The starting design was a 68-residue minibinder against an Otagovirus protein annotated as guanosine-3',5'-bis(diphosphate) 3'-pyrophosphohydrolase / GTP pyrophosphokinase, or (p)ppGpp synthetase II.

Target sequence: MLTLAQRAKAFAIEAHKDQKYGERDYSFHLEGVVVNVVERNRDNPMLQTLVAIAWLHDVVEDTDVTVQMIEREFGLCIALGVKTLSKQEGQDYNDYMLGCCKSALAREVKICDTMFNLQQSFLNNREKGMKKYPEQLAILVAGHWKEELLFYKEEE

Starting binder: MSEEEKELERAIKEAEKFIKKYGHETDSKKKVKYFKKFLEKFAKKFPKNSARALARLLDLFYQVFRRA

All structures and binding changes described here came from computation, not measurement.

The binder rested on the target through its second and third helices. On helix 2, F35 and L39 covered a nonpolar patch formed by target P134, L137, A138 and V141, while A43 and K44 met target F122. On helix 3, L54 and L58 lay against target M115. Each mutant was made from the best design so far, called the baseline, and compared with it.

The first mutant combined K48L and F61N. Loop residue K48 had no stable partner, and F61 on helix 3 grazed target V141. Its predicted binding was judged far worse than the baseline's. L48 only brushed target Q119 and L123, and N61 target V141 and W145. Such faint contacts explain little, though losing a phenylalanine may have disturbed the binder's own packing.

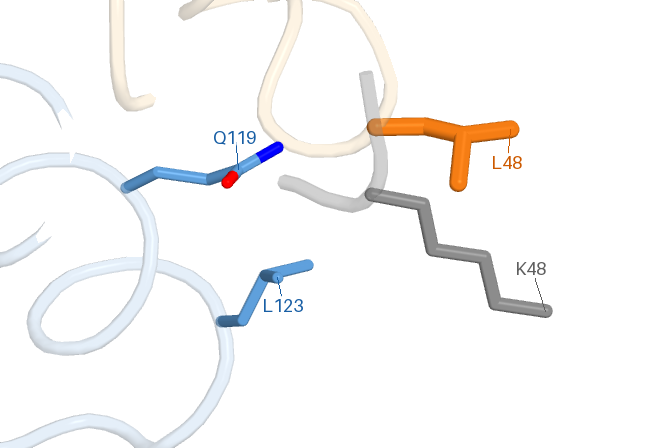
K48L beside target Q119 and L123, with the old side chain gray, the new one orange and target residues blue. Each close-up shows one of several predicted models, with close polar atoms joined by dashes; the text goes by what most predictions agree on, which may be fewer bonds.

Next came A43G and F65Y, where the alanine had leaned on target F122 and the phenylalanine on target A142. The pair was predicted to be roughly neutral for binding and was not kept. G43 scarcely reached F122 and Y65 had no lasting contact, but binder V32 gained target A142 and Y152, perhaps compensating.

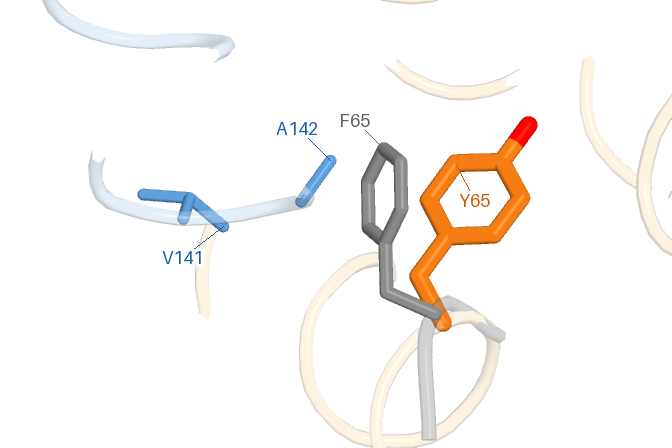
F65Y with target V141 and A142.

V32M and K44L changed two helix 2 residues that had touched target A138 and F122, respectively. With them, the binder's modelled hold loosened greatly. The mutant could not be placed reliably on the target, so no contacts were available to explain the loss.

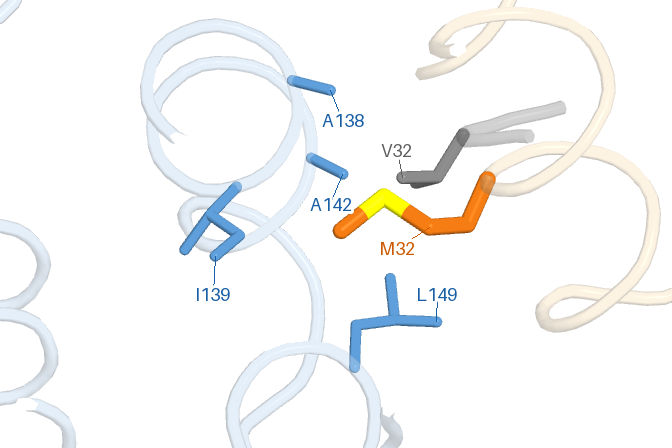
V32M with target A138, I139, A142 and L149.

On helix 3, L54K replaced a leucine lying against target M115, and D59L an aspartate just within reach of target R40. Together they were predicted to strongly disfavor binding. The bound arrangement was uncertain, but a charge beside methionine and a nonpolar group beside arginine are both plausible mismatches.

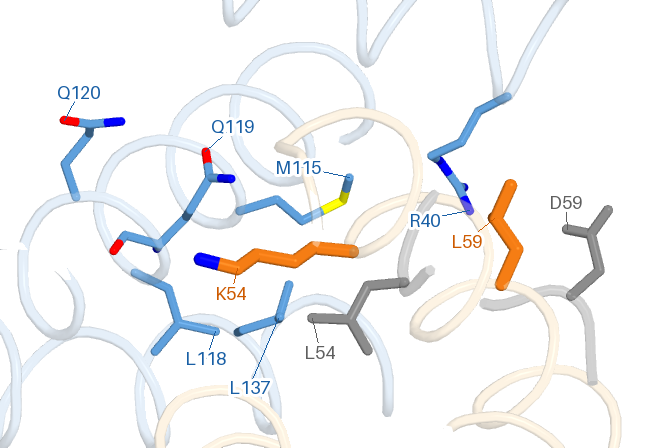
L54K and D59L, laid onto the earlier design's pose, with target residues including R40 and M115.

K29H, F35W and L58W came together. K29 had touched target E148 and L149, F35 target A138 and V141, and L58 target M115 and V141. This mutant was expected to bind less strongly than the baseline. H29 and W35 kept those partners, and W35 and binder K31 reached target A142. W58, however, left its nonpolar site and hydrogen-bonded to the backbone of target R40, suggesting that tryptophan fitted the leucine's space poorly.

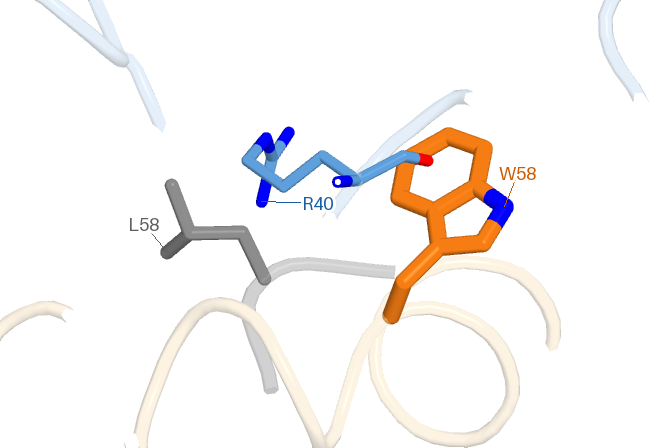
L58W beside target R40, with the old binder laid onto the new pose.

L58W was then paired with A51T, at a helix 3 alanine in light contact with target N36, M115 and Q119. Computed binding came out far worse than the baseline's. T51 hydrogen-bonded to the backbone of M115, while W58 lost M115 and lodged among target R40, I111, L137 and V141. Binder K29 and F65 each lost a contact, so the large ring may have shifted the binder.

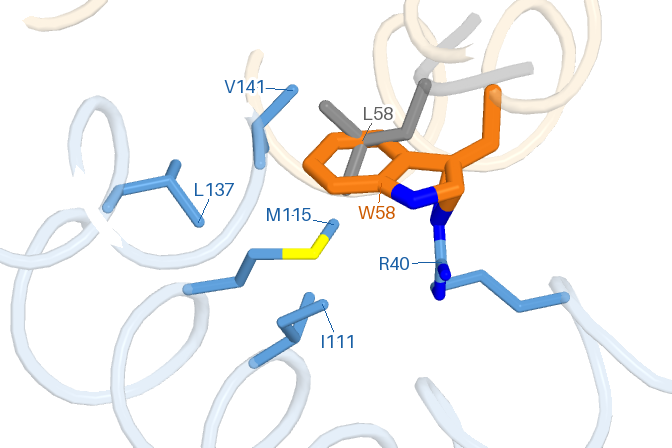
L58W among target R40, I111, M115, L137 and V141.

Another mutant carried L39F, K44R and A55F. L39 had covered target P134, L137 and A138, K44 target F122, and A55 target E39. The set was predicted to be detrimental to binding. R44 kept F122, F39 added target V141, and F55 added target N36, R40 and M115, yet binder K29 and F65 again lost contacts. Extra bulk in the middle of the interface possibly lifted its edge.

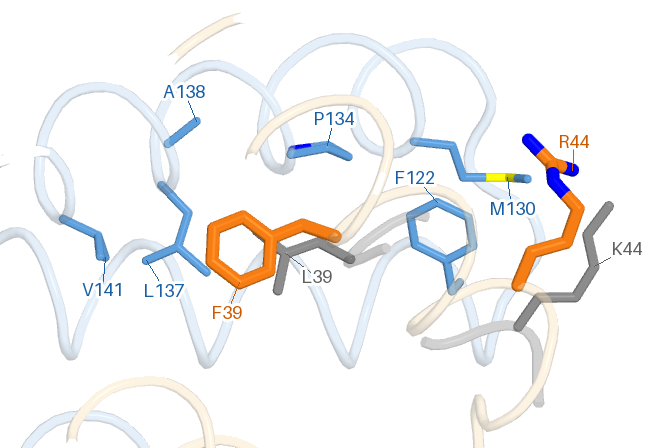
L39F and K44R with target residues including F122, P134, L137 and V141.

A51T returned alongside Y62E. The alanine had skimmed target N36, M115 and Q119, and the tyrosine, further along helix 3, target R107 and V141. With these replacements the predicted hold tightened, and the mutant became the baseline. T51 hydrogen-bonded to N36 and Q119, E62 formed salt bridges with target R40 and R107, and binder R52 met target E39. Matching polar groups to this polar flank probably helped, though neither replacement was tested alone.

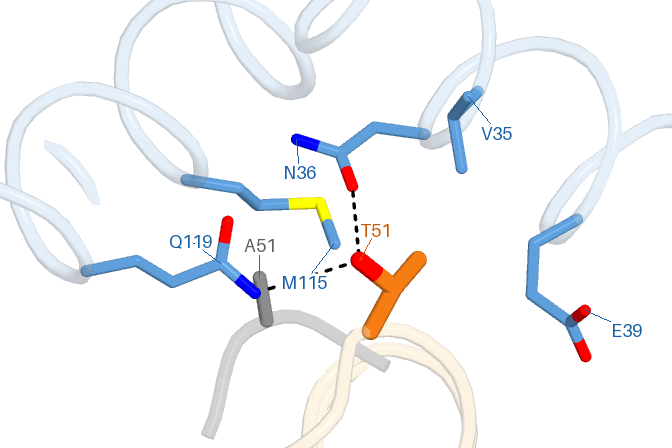
A51T with target V35, N36, E39, M115 and Q119.

S28L, S50L and A68S followed. S28 on helix 2 had grazed target L149, S50 on helix 3 had grazed target Q119, and the terminal A68 had no regular partner. The trio was predicted to favor binding and was carried forward. L28 settled against target W145 and L149, L50 against target L118 and Q119, and S68 against W145. Binder T51 lost its hydrogen bonds, while the backbone of binder P47 gained one to Q119. The leucines plausibly buried more nonpolar surface at both ends of the interface.

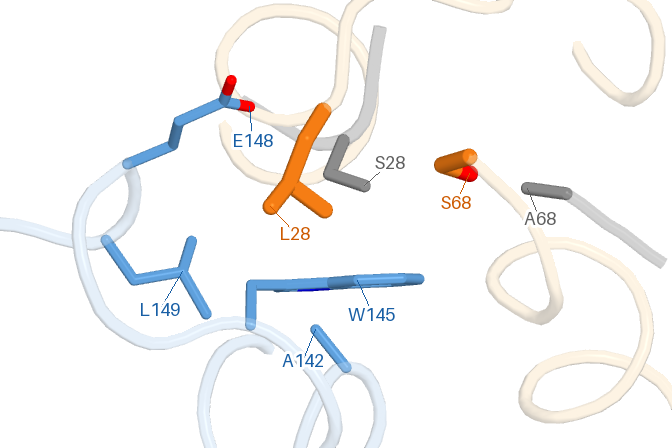
S28L and A68S with target A142, W145, E148 and L149.

On this baseline, L28Q replaced the leucine on target W145 and L149, and E40P a helix 2 glutamate touching target P134. In the prediction, the mutant seemed to bind less strongly. Q28 traded W145 for target H144, and although P40 kept P134, binder K36, A43 and P47 each lost a contact. Proline may have distorted the helix, and glutamine probably suited the nonpolar patch less well.

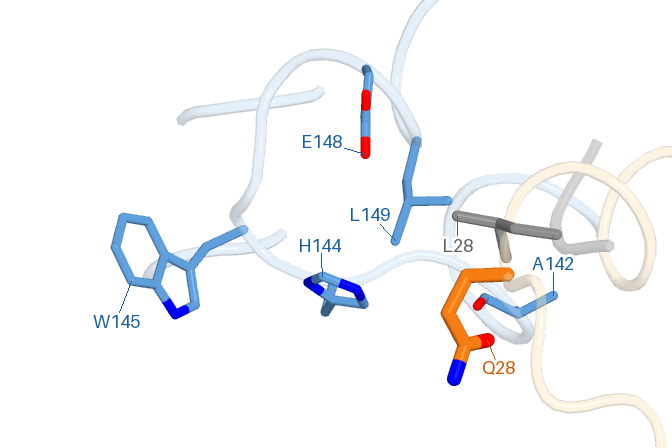
L28Q with target residues including H144, W145 and L149.

K29F and R66K altered a lysine resting on target E148 and a loop arginine with no consistent contact. Predicted binding was judged about equivalent, and the baseline stayed. F29 spread over target E148, L149 and Y152, and K66 brushed target W145. Additional contact at this rim apparently brought little.

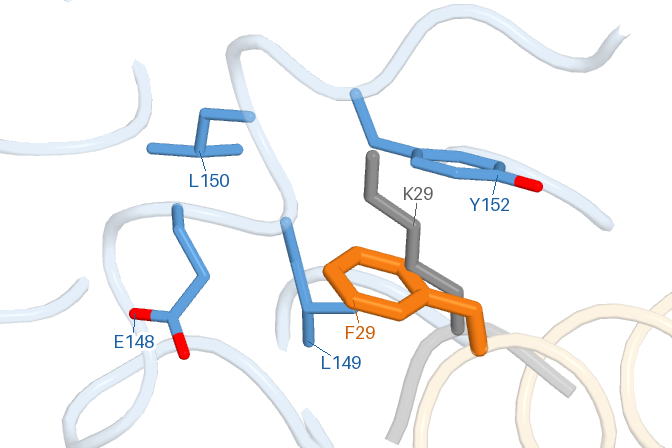
K29F with target E148, L149, L150 and Y152.

E40A and L58F changed the glutamate on target P134 and the leucine that now sat among target R40, M115 and V141. Relative to the baseline, they were expected to harm binding. A40 retained P134, but F58 exchanged M115 for target I111 and L137, and binder D59 lost its salt bridge to R40. As with tryptophan, the ring seemed the wrong shape for this site.

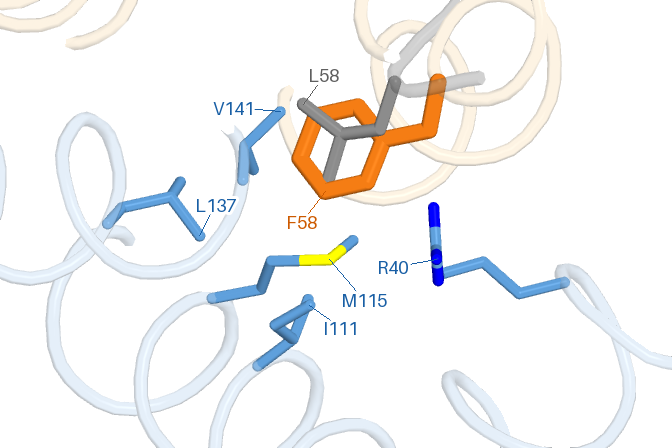
L58F among target R40, I111, M115, L137 and V141.

P47T, L54Y and A55Y were introduced together. Loop residue P47 had engaged target Q119 and L123, L54 lay on target M115, and A55 lightly met target E39, R40 and M115. The modelled hold loosened sharply. Y54 added target L118 and Y55 hydrogen-bonded to target N36, but T47 lost steady contact, and the backbone bonds from binder positions 47 and 48 to Q119 disappeared. The tyrosines may have wedged the loop away, or the loop may have needed proline's rigidity.

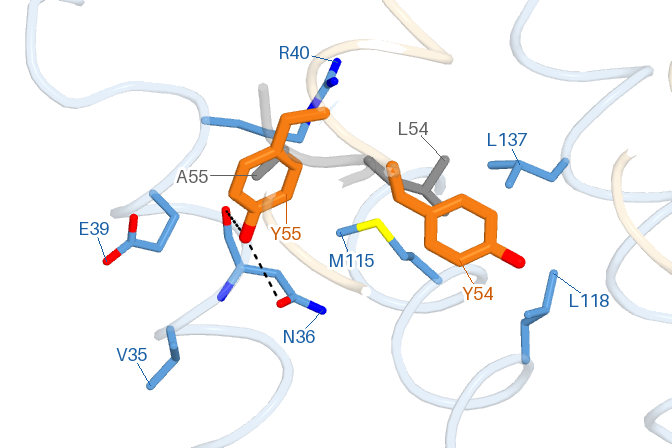
A55Y and L54Y with target residues including N36, E39, M115 and L118.

A43W enlarged the alanine facing target L118 and F122, while F65V shrank the phenylalanine on target V141 and A142. The combination heavily disfavored predicted binding. W43 added target Q119, and V65 swapped V141 for target W145. Binder P47 lost its bond to Q119, and binder F35 and L39 each lost a contact, as though tryptophan had propped helix 2 away.

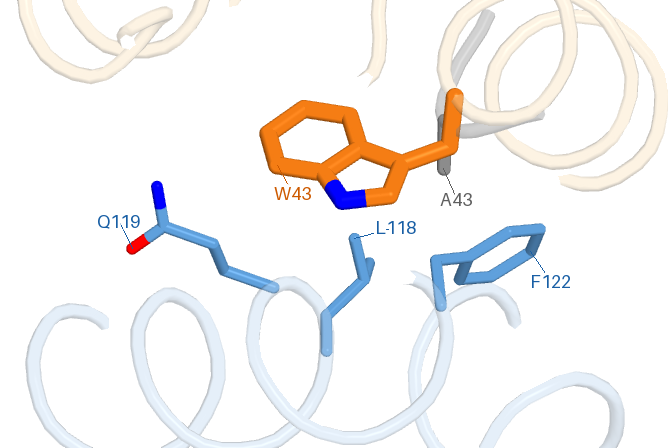
A43W with target L118, Q119 and F122.

A43G, L58V and R66K shortened the alanine on target L118 and F122, the leucine on target R40, M115 and V141, and the unengaged loop arginine. The mutant was expected to bind much less strongly than the baseline. G43 only grazed F122, V58 traded M115 for target L137, K66 stayed free, and the binder's backbone bonds to target Q119 were lost. A43G and R66K had each appeared in neutral mutants, which casts suspicion on L58V, although glycine may have cost more on this baseline.

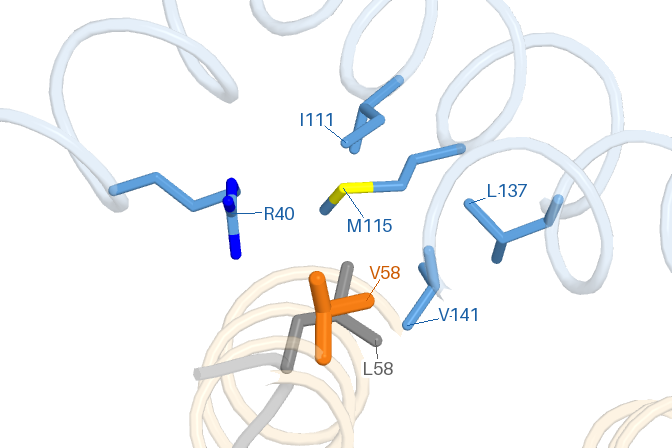
L58V among target R40, I111, M115, L137 and V141.

V32I, A43E and K44N all lay on helix 2, where V32 had touched target L149, A43 target L118 and F122, and K44 also F122. Computed binding was judged far worse. I32 moved to target A138 and Y152, E43 stayed against L118 and F122, and N44 nearly let go of F122. Binder P47 lost its contacts too. A carboxylate on that hydrophobic patch was probably costly, despite a new salt bridge from binder K36 to target E135.

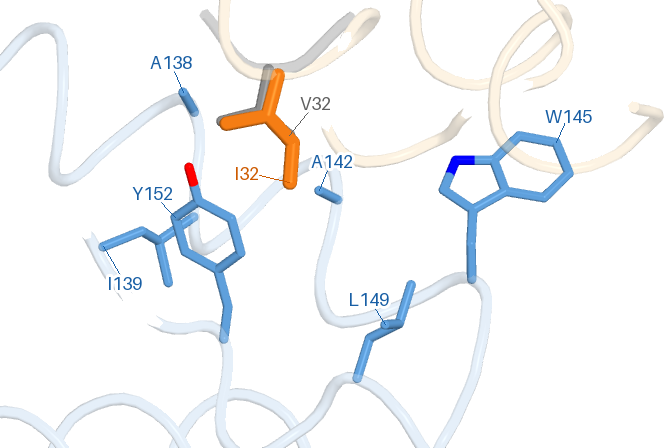
V32I with target residues including A138, L149 and Y152.

A55V and E62S replaced the alanine skimming target E39, R40 and M115 and the glutamate bridged to target R107. They were predicted to be about neutral and were not adopted. V55 sat more firmly on E39 and R40, while S62 only brushed R107 and target V141. Either valine offset the lost salt bridge, or that bridge contributed little.

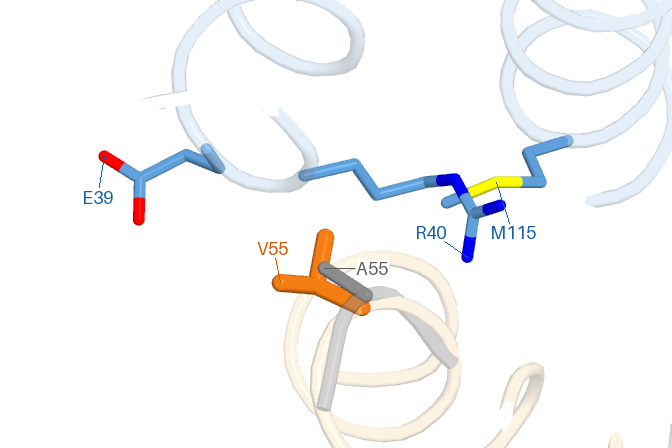
A55V with target E39, R40 and M115.

The best design overall therefore carried S28L, S50L, A51T, Y62E and A68S. It was predicted to bind far better than the start, with a confidently modelled interface.

Final binder: MSEEEKELERAIKEAEKFIKKYGHETDLKKKVKYFKKFLEKFAKKFPKNLTRALARLLDLFEQVFRRS

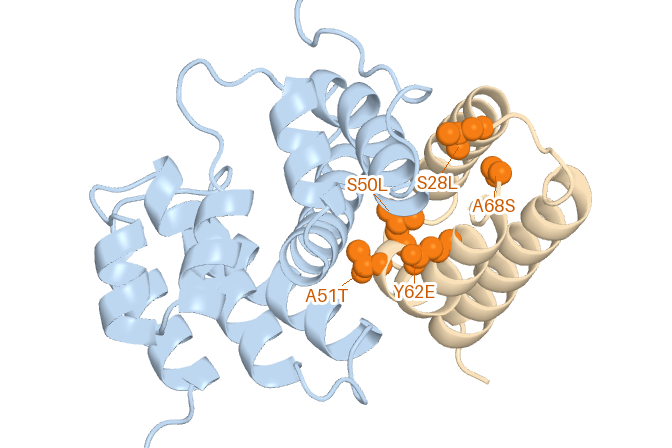
The whole final complex, with the target pale blue, the binder pale orange and side chains that differ from the start as orange spheres.

Against this target, the predictions favored a closely fitted nonpolar core: binder F35 and L39 on the patch from target P134 to V141, L54 and L58 on target M115, and a small A43 against target L118 and F122. They also favored, as a group, L28 and S68 by target W145 and L50 by L118. On the polar side, the preferred design placed T51 near target N36, offered D59 and E62 to target R40 and R107, and held target Q119 with the backbone of P47 and K48, although E62 was dispensable when A55V accompanied its loss.

The predictions disfavored mutants with an aromatic residue or valine at binder position 58, aromatics at 55, lysine or tyrosine at 54, bulk or charge at 43, or proline within helix 2. All of these came with other replacements, so blame is most convincing where losses recurred, as at position 58. Larger side chains in the core often gained local contacts while others were lost, so a replacement is best judged across the whole interface.